# Side-chain substitutions in a minibinder for a helix-turn-helix regulator

The target was a helix-turn-helix transcriptional regulator from the bacterial family Pseudonocardiaceae, or possibly one domain of it. Its site was mostly helical: a hydrophobic patch of leucine and isoleucine, bordered by charged and polar side chains.

Target sequence: MADGGERPAQVEQETEHPHDTEDLVRLVSLIRSEQGWTQAKLAEAAGVPEAEIARFEAAEIVPAKPMAMRLLEALGRVEPGLF

Starting minibinder, 94 residues: SDYLVDYIARELIKRGLSPEGARKIARIVARMIRGGDRLSRKERRELVDELIDALKSEKRRRGISPEEFRDIVLFIARVFFKLDPIFIRFLRNQ

The two are predicted to dock like this:
């Protein structure tokens, strides 16, 4: 078990984060599907492991802000070879 | 006067939404922002359903390109996660 005692406040914070994640998942999935991108393509573009994209879109993880930034930036990029 | 709705609507109009559609969507987004943690999981899901339906309806009726639609949804996502620099400045100024 946790060394040095309980962490009640951190547990409460983790509980609140899943609600925000569901909103982001739905928006990211909407953009990805509208662009015809696979999860693998998004993973490559964002520099994030494909397994983490799959877990994110299944709402199994709460992405840290840097990961959320990477996903949104990747979906907003237009690379020369991707027209 | 609802400055938050006005700001969001103007940004959406810049990205290709009709003035009427932009205000409708801006009201939904503003309700989500103002509700924050007070919104239940069910209430948030219903608002996102309404948001997505409005976005798809605008895309269909206005012939919004896939690129324009992407930019619109990305703007909304950045607003929700407080990643938009202009929106962050707006919040600081009230």
């Amino acid at each position: 078990m946790a060394d040095g005692g309980e962490r009640p406040a951190q547990v409460e914070q983790e509980t609140e984060h899943p609600h925000d994640t569901e909103d982001l998942v739905r928006l990211v999935s909407l953009i990805r599907s509208e662009q015809g991108w696979t999860q693998a393509k998004l993973a490559e573009a964002a520099g994030v492991p494909e397994a983490e994209i799959a877990r994110f879109e299944a709402a199994e993880i709460v992405p840290a802000k840097p990961m959320a930034m990477r996903l949104l930036e990747a979906l907003g990029r237009v690379e020369p070879g991707l027209f | 006067s609802d400055y938050l709705v006005d700001y969001i609507a103007r940004e959406l109009i810049k990205r290709g939404l009709s003035p009427e559609g932009a205000r409708k969507i801006a009201r939904i987004v503003a309700r989500m922002i103002r509700g924050g943690d007070r919104l239940s999981r069910k209430e948030r899901r219903e608002l996102v359903d309404e948001l997505i339906d409005a976005l798809k309806s605008e895309k269909r009726r206005r012939g919004i390109s896939p690129e324009e639609f992407r930019d619109i949804v990305l703007f909304i996502a950045r607003v929700f996660f407080k990643l938009d620099p202009i929106f962050i400045r707006f919040l600081r100024n009230q």

All structures and outcomes here were predicted by computation, and none was measured in an experiment.

In the starting model, the binder's third helix formed salt bridges with target Asp20, Glu22, Asp23, Arg26 and Glu34. Its fourth helix covered the hydrophobic patch, including target Leu24, Leu27, Leu30, Ile31 and Leu72. Each candidate was built from and compared with the best design so far, called the reference.

## 1. Leu74Met

Leu74Met was predicted to destabilize the complex. On the binder's fourth helix, Leu74 had rested against target Ile31, Leu72 and Leu75, whereas the methionine variant could not be placed reliably. A branched leucine may have suited this spot better than a longer, more flexible chain. The starting design remained the reference.

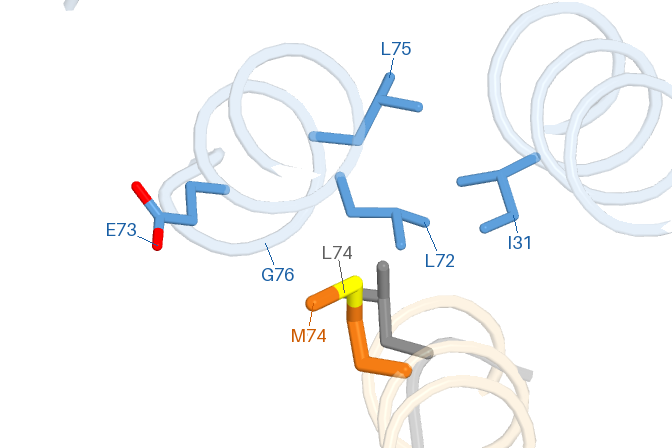
Leu74Met near target Ile31, Leu72 and Leu75, with the old side chain gray, the new one orange and target residues blue. These views use one predicted model apiece and draw its polar contacts as dashes; some don't hold up in repeat predictions, and the text doesn't count them.

## 2. Arg45Asp

Arg45Asp weakened predicted binding. Arg45, on the binder's third helix, had formed a salt bridge with target Glu22, and with aspartate there the binding arrangement became uncertain. Reversing the charge probably turned an attraction into a repulsion, and arginine stayed.

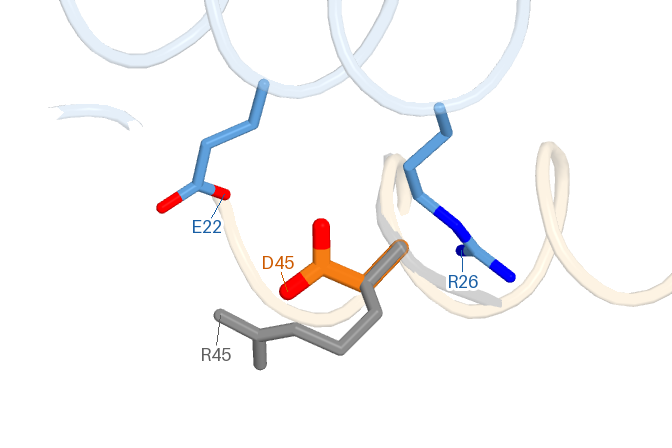
Arg45Asp, with the variant laid onto the earlier design's pose, beside target Glu22 and Arg26.

## 3. Val48Met

Here Val48Met raised predicted binding sharply. From the binder's third helix, valine had touched target Asp23 and Arg26. Methionine kept those contacts and also reached target Leu27, while farther away the backbone of binder Pro66 gained a hydrogen bond to target Gln35. The longer side chain plausibly helped by stretching from the charged rim into the hydrophobic patch. This candidate became the reference.

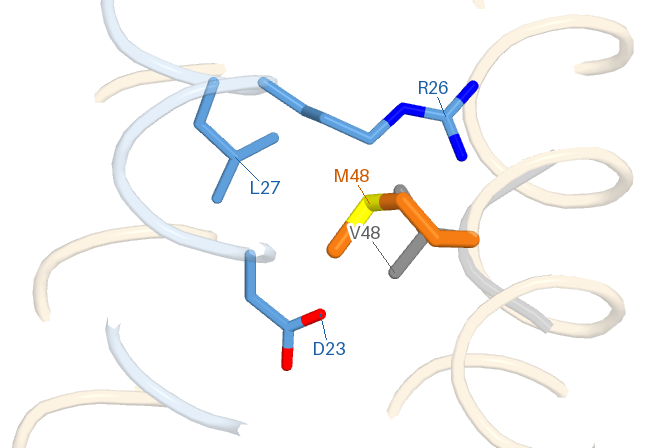
Val48Met with target Asp23, Arg26 and Leu27.

## 4. Arg70Ala

The modelled outcome of Arg70Ala was a less stable complex. Arg70, on the binder's fourth helix, had lain against target Ile31 and Gln35; alanine only grazed these and target Leu75. Binder Pro66 also lost its hydrogen bond to target Gln35, and binder Leu74 came away from target Ile31 and Leu75. Arginine has a long hydrocarbon stem as well as a charge, and that stem may have supported the surrounding packing. The substitution was dropped.

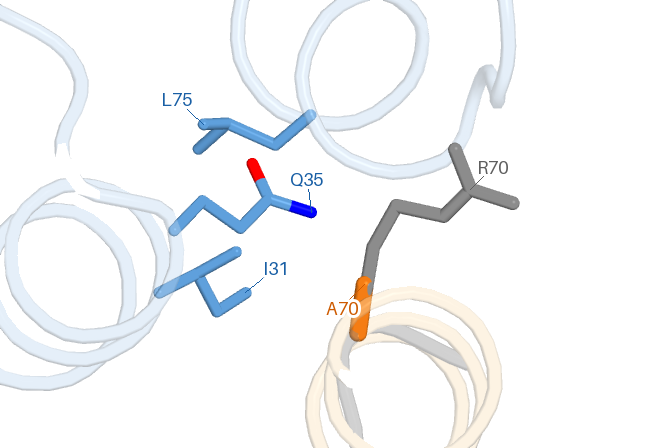
Arg70Ala, with the old binder laid onto the new pose, near target Ile31, Gln35 and Leu75.

## 5. Ala77Ile

Ala77Ile improved computed binding. In the reference, this alanine on the binder's fourth helix touched target Leu72, and isoleucine spanned both target Leu27 and Leu72. Filling more of the hydrophobic patch apparently outweighed the contacts lost between binder Leu74 and target Leu72, and between binder Leu83 and target Met69. The reference now carried Val48Met/Ala77Ile.

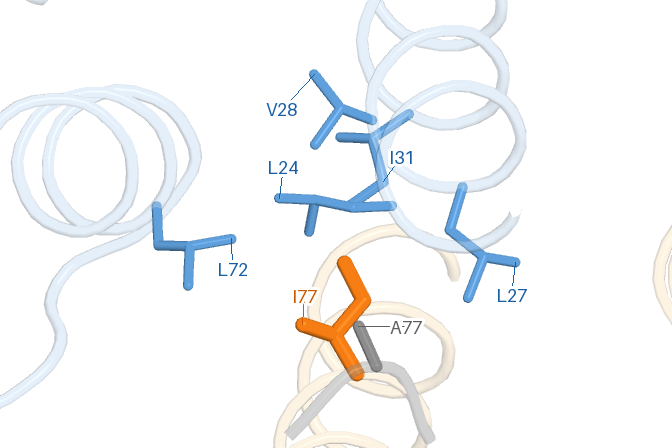
Ala77Ile among target Leu24, Leu27, Val28, Ile31 and Leu72.

## 6. Met48Phe

Here Met48Phe lowered predicted binding steeply. Phenylalanine met the same target residues as methionine, Asp23, Arg26 and Leu27, but binder Ile52, a helical turn away, lost its hold on target Arg26 and Leu30. The rigid ring may have kept its own contacts at its neighbour's expense. Methionine was retained.

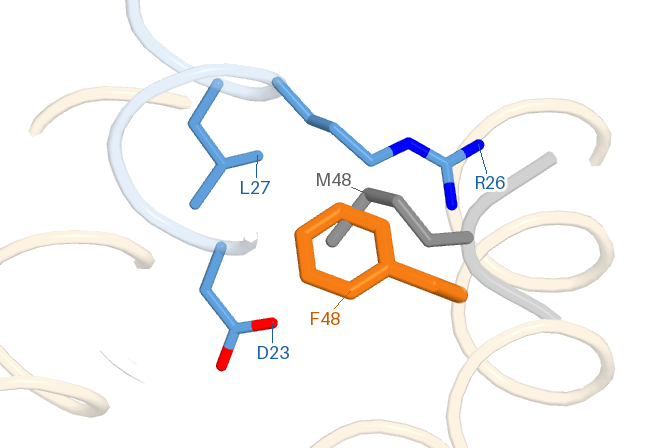
Met48Phe with target Asp23, Arg26 and Leu27.

## 7. Met48Tyr

Met48Tyr greatly destabilized the modelled complex. Methionine's fit against target Asp23, Arg26 and Leu27 gave way to a structure too uncertain to interpret. Together with the phenylalanine result, this suggested that binder position 48 rewarded flexible reach but had little room for an aromatic ring. The reference stood.

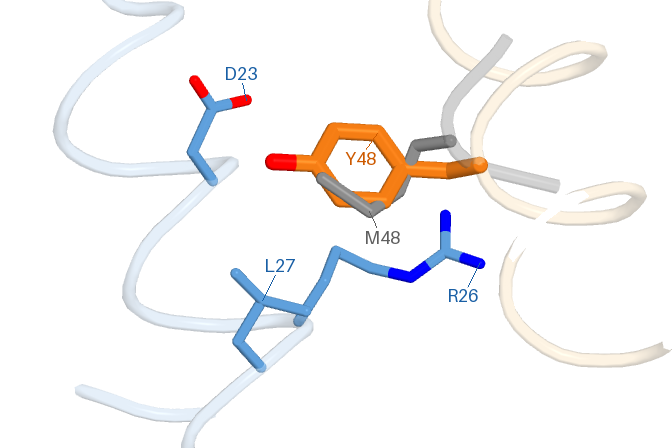
Met48Tyr with target Asp23, Arg26 and Leu27.

## 8. Ile52Trp

Ile52Trp severely weakened predicted binding. Ile52, on the binder's third helix, had nestled against target Arg26 and Leu30, and no dependable pose emerged with tryptophan. Its double ring was probably too bulky for a space that isoleucine already filled, and it was not kept.

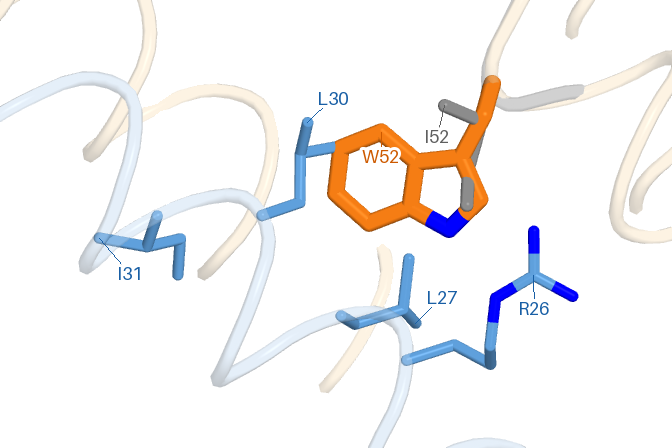
Ile52Trp, with the variant laid onto the earlier design's pose, near target Arg26, Leu27, Leu30 and Ile31.

## 9. Asp37Arg

Here Asp37Arg kept computed binding about steady. Asp37, in a binder loop, had only brushed target His17 and His19, while arginine lay against His17 and hydrogen-bonded to it. An exposed hydrogen bond competes with water, which may explain why the added contact brought no clear gain. The reference kept aspartate.

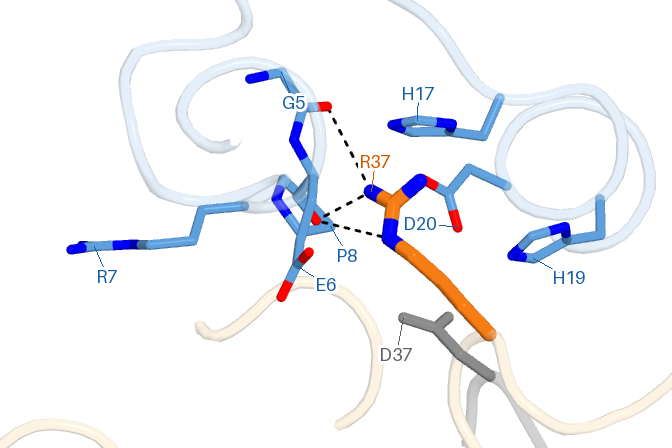
Asp37Arg near target His17, His19, Asp20 and the stretch from Gly5 to Pro8.

## 10. Asp49Trp

The predicted outcome of Asp49Trp was a destabilized complex. Asp49, on the binder's third helix, had formed a salt bridge with target Arg26. Tryptophan made only glancing contact with that arginine, and the binder shifted on the target. A large ring seemed a poor replacement for a complementary charge, and aspartate stayed.

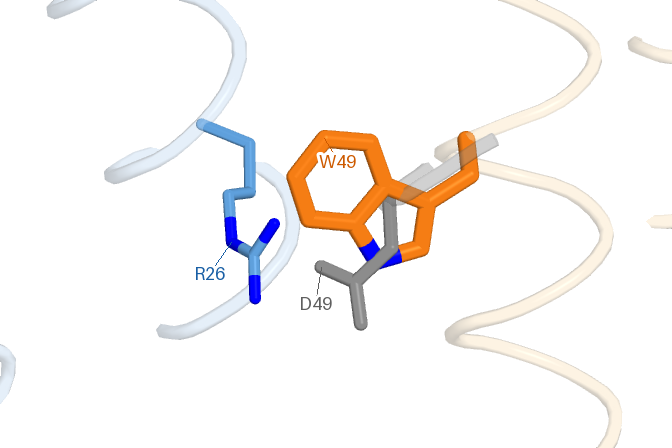
Asp49Trp beside target Arg26.

## 11. Asp37Lys

Asp37Lys had essentially no effect on predicted binding. Where the binder's aspartate had skimmed target His17 and His19, lysine settled against His17, and binder Leu83 regained contact with target Met69. With arginine and lysine both making little difference, charge at this loop position appeared unimportant. The reference was unchanged.

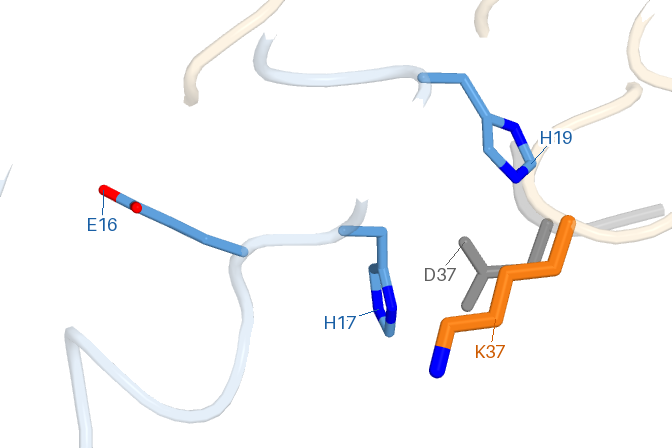
Asp37Lys near target Glu16, His17 and His19.

## 12. Gly36Gln

Here Gly36Gln held modelled binding roughly level. Neither residue at this binder loop position made lasting contact with the target, although the pose moved. The new side chain probably lay too far from the interface to contribute, and it was not carried forward.

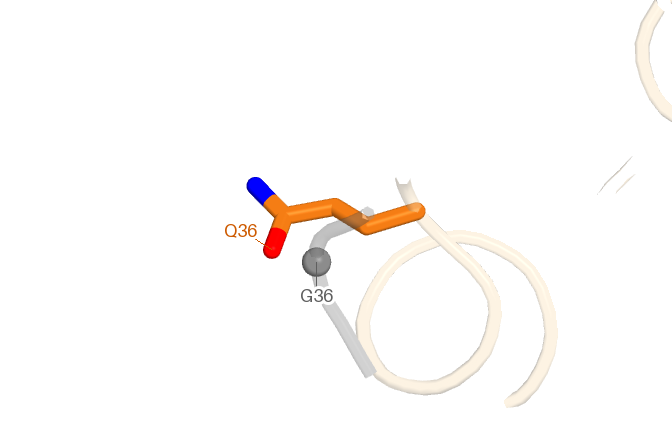
Gly36Gln, with no target residue close enough to be drawn.

## 13. Leu83Gly

Leu83Gly left the predicted stability of the complex about the same. In the reference, Leu83 on the binder's fourth helix no longer touched the target consistently, and neither did glycine. The pose shifted, with binder Ile86 meeting target Lys65 and binder Leu74 leaving target Leu75, changes that may have offset each other. The reference kept leucine.

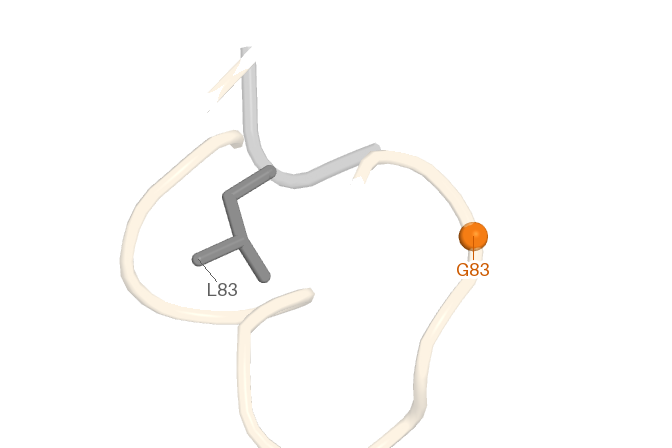
Leu83Gly, with the old binder laid onto the new pose and no target residue near enough to show.

## 14. Arg44Ser

Arg44Ser had little effect on computed binding. On the binder's third helix, serine preserved arginine's contact with target His19 but gave up its salt bridge to target Asp23, and the binder repositioned. That bridge therefore looked dispensable, though removing it offered no advantage and arginine remained.

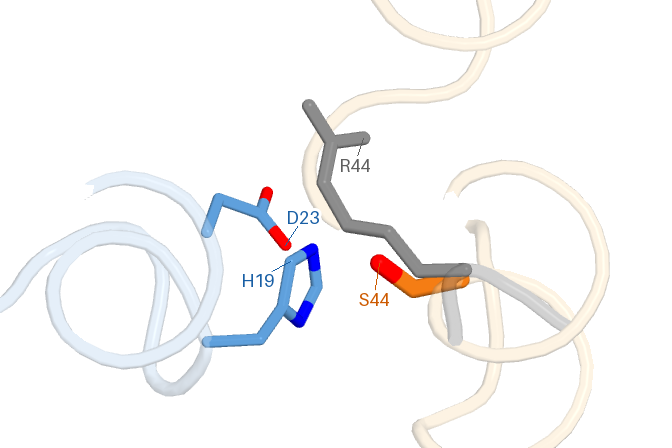
Arg44Ser with target His19 and Asp23.

## 15. Lys59Ile

Here Lys59Ile lowered predicted binding. Lys59, farther along the binder's third helix, had leaned on target Glu34 and formed a salt bridge with it. Isoleucine made no persistent contact, presumably because it had neither the reach nor the charge. Lysine was retained.

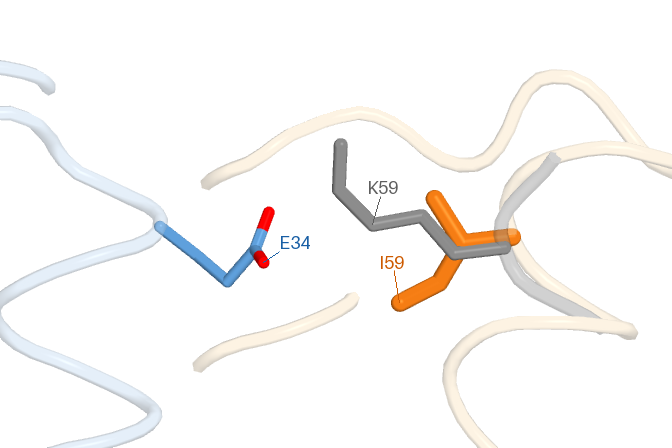
Lys59Ile beside target Glu34.

## 16. Phe81Tyr

With Phe81Tyr, the modelled complex was about as stable as before. Phe81, on the binder's fourth helix, had touched target Asp20 and Leu24. Tyrosine stayed against Leu24 and hydrogen-bonded to the backbone of Asp20. The ring common to both residues probably did the useful work, and the substitution was not adopted.

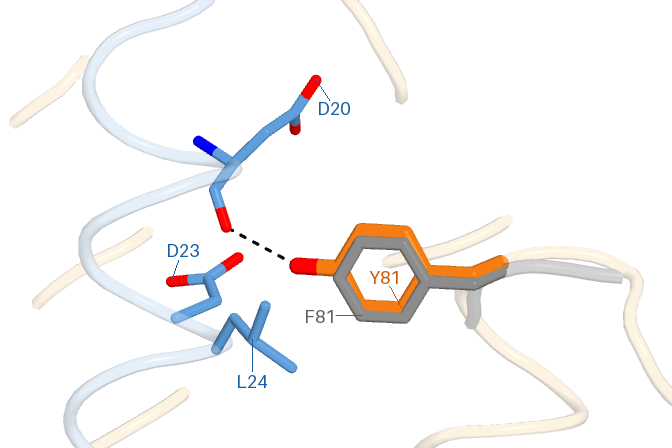
Phe81Tyr near target Asp20, Asp23 and Leu24.

## 17. Leu83Trp

Leu83Trp improved predicted binding. Neither leucine nor tryptophan engaged the target steadily from this position on the binder's fourth helix, so direct contacts did not explain the gain.

The pose did change. Binder Arg41, Pro66 and Ile86 gained packing against target His19, Gln35 and Asp20, respectively, while binder Arg44 left target His19 and binder Leu74 left target Leu75. Tryptophan may have acted indirectly on how the helices sat, although glycine here had also moved the pose without benefit. This candidate became the reference.

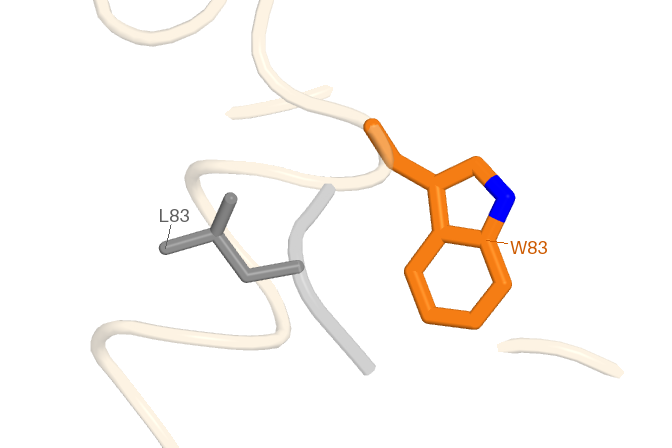
Leu83Trp, with the old binder laid onto the new pose and no target residue close enough to be drawn.

## The best design

The best design was Val48Met/Ala77Ile/Leu83Trp, which was predicted to bind far better than the start.

Final sequence: SDYLVDYIARELIKRGLSPEGARKIARIVARMIRGGDRLSRKERRELMDELIDALKSEKRRRGISPEEFRDIVLFIIRVFFKWDPIFIRFLRNQ

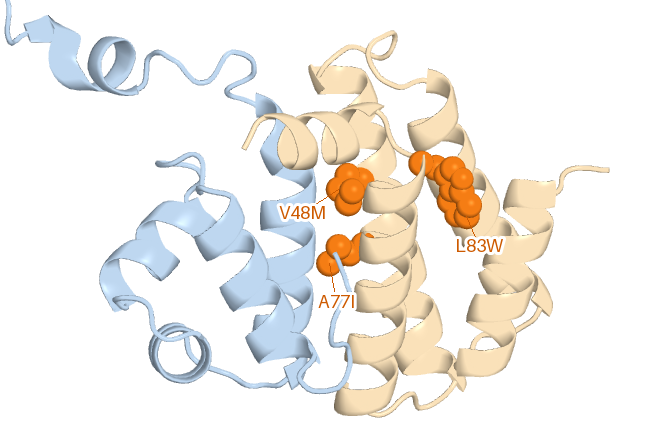
The whole final complex, with the target pale blue, the binder pale orange and the side chains that differ from the start as orange spheres.

## What this target wants from a binder

The predictions favored well-fitted aliphatic side chains over the hydrophobic patch. Binder Met48 and Ile77 both reached target Leu27, binder Ile52 covered target Arg26 and Leu30, and binder Leu74 met target Ile31. Shape mattered: aromatic rings at binder positions 48 and 52 caused the largest predicted losses, and methionine helped at 48 but hurt at 74. At binder position 70, arginine was preferred over the much shorter alanine.

Around the patch, the predictions favored complementary charges: binder Arg45 with target Glu22, binder Asp49 with target Arg26, and binder Lys59 with target Glu34. The salt bridge from binder Arg44 appeared optional, and extra hydrogen bonds from binder positions 37 and 81 brought no clear benefit. Tryptophan was preferred at binder position 83, apparently for indirect reasons.

In the final model, binder Phe69, Val73 and Phe80 also covered the patch, and the fifth helix lay against target residues including Asp20, Leu24 and Lys65, though no candidate tested these positions. Overall, the predictions favored filling the space over target Leu27 with methionine and isoleucine, while avoiding bulky rings at binder positions 48 and 52 and preserving the salt bridges to target Glu22, Arg26 and Glu34.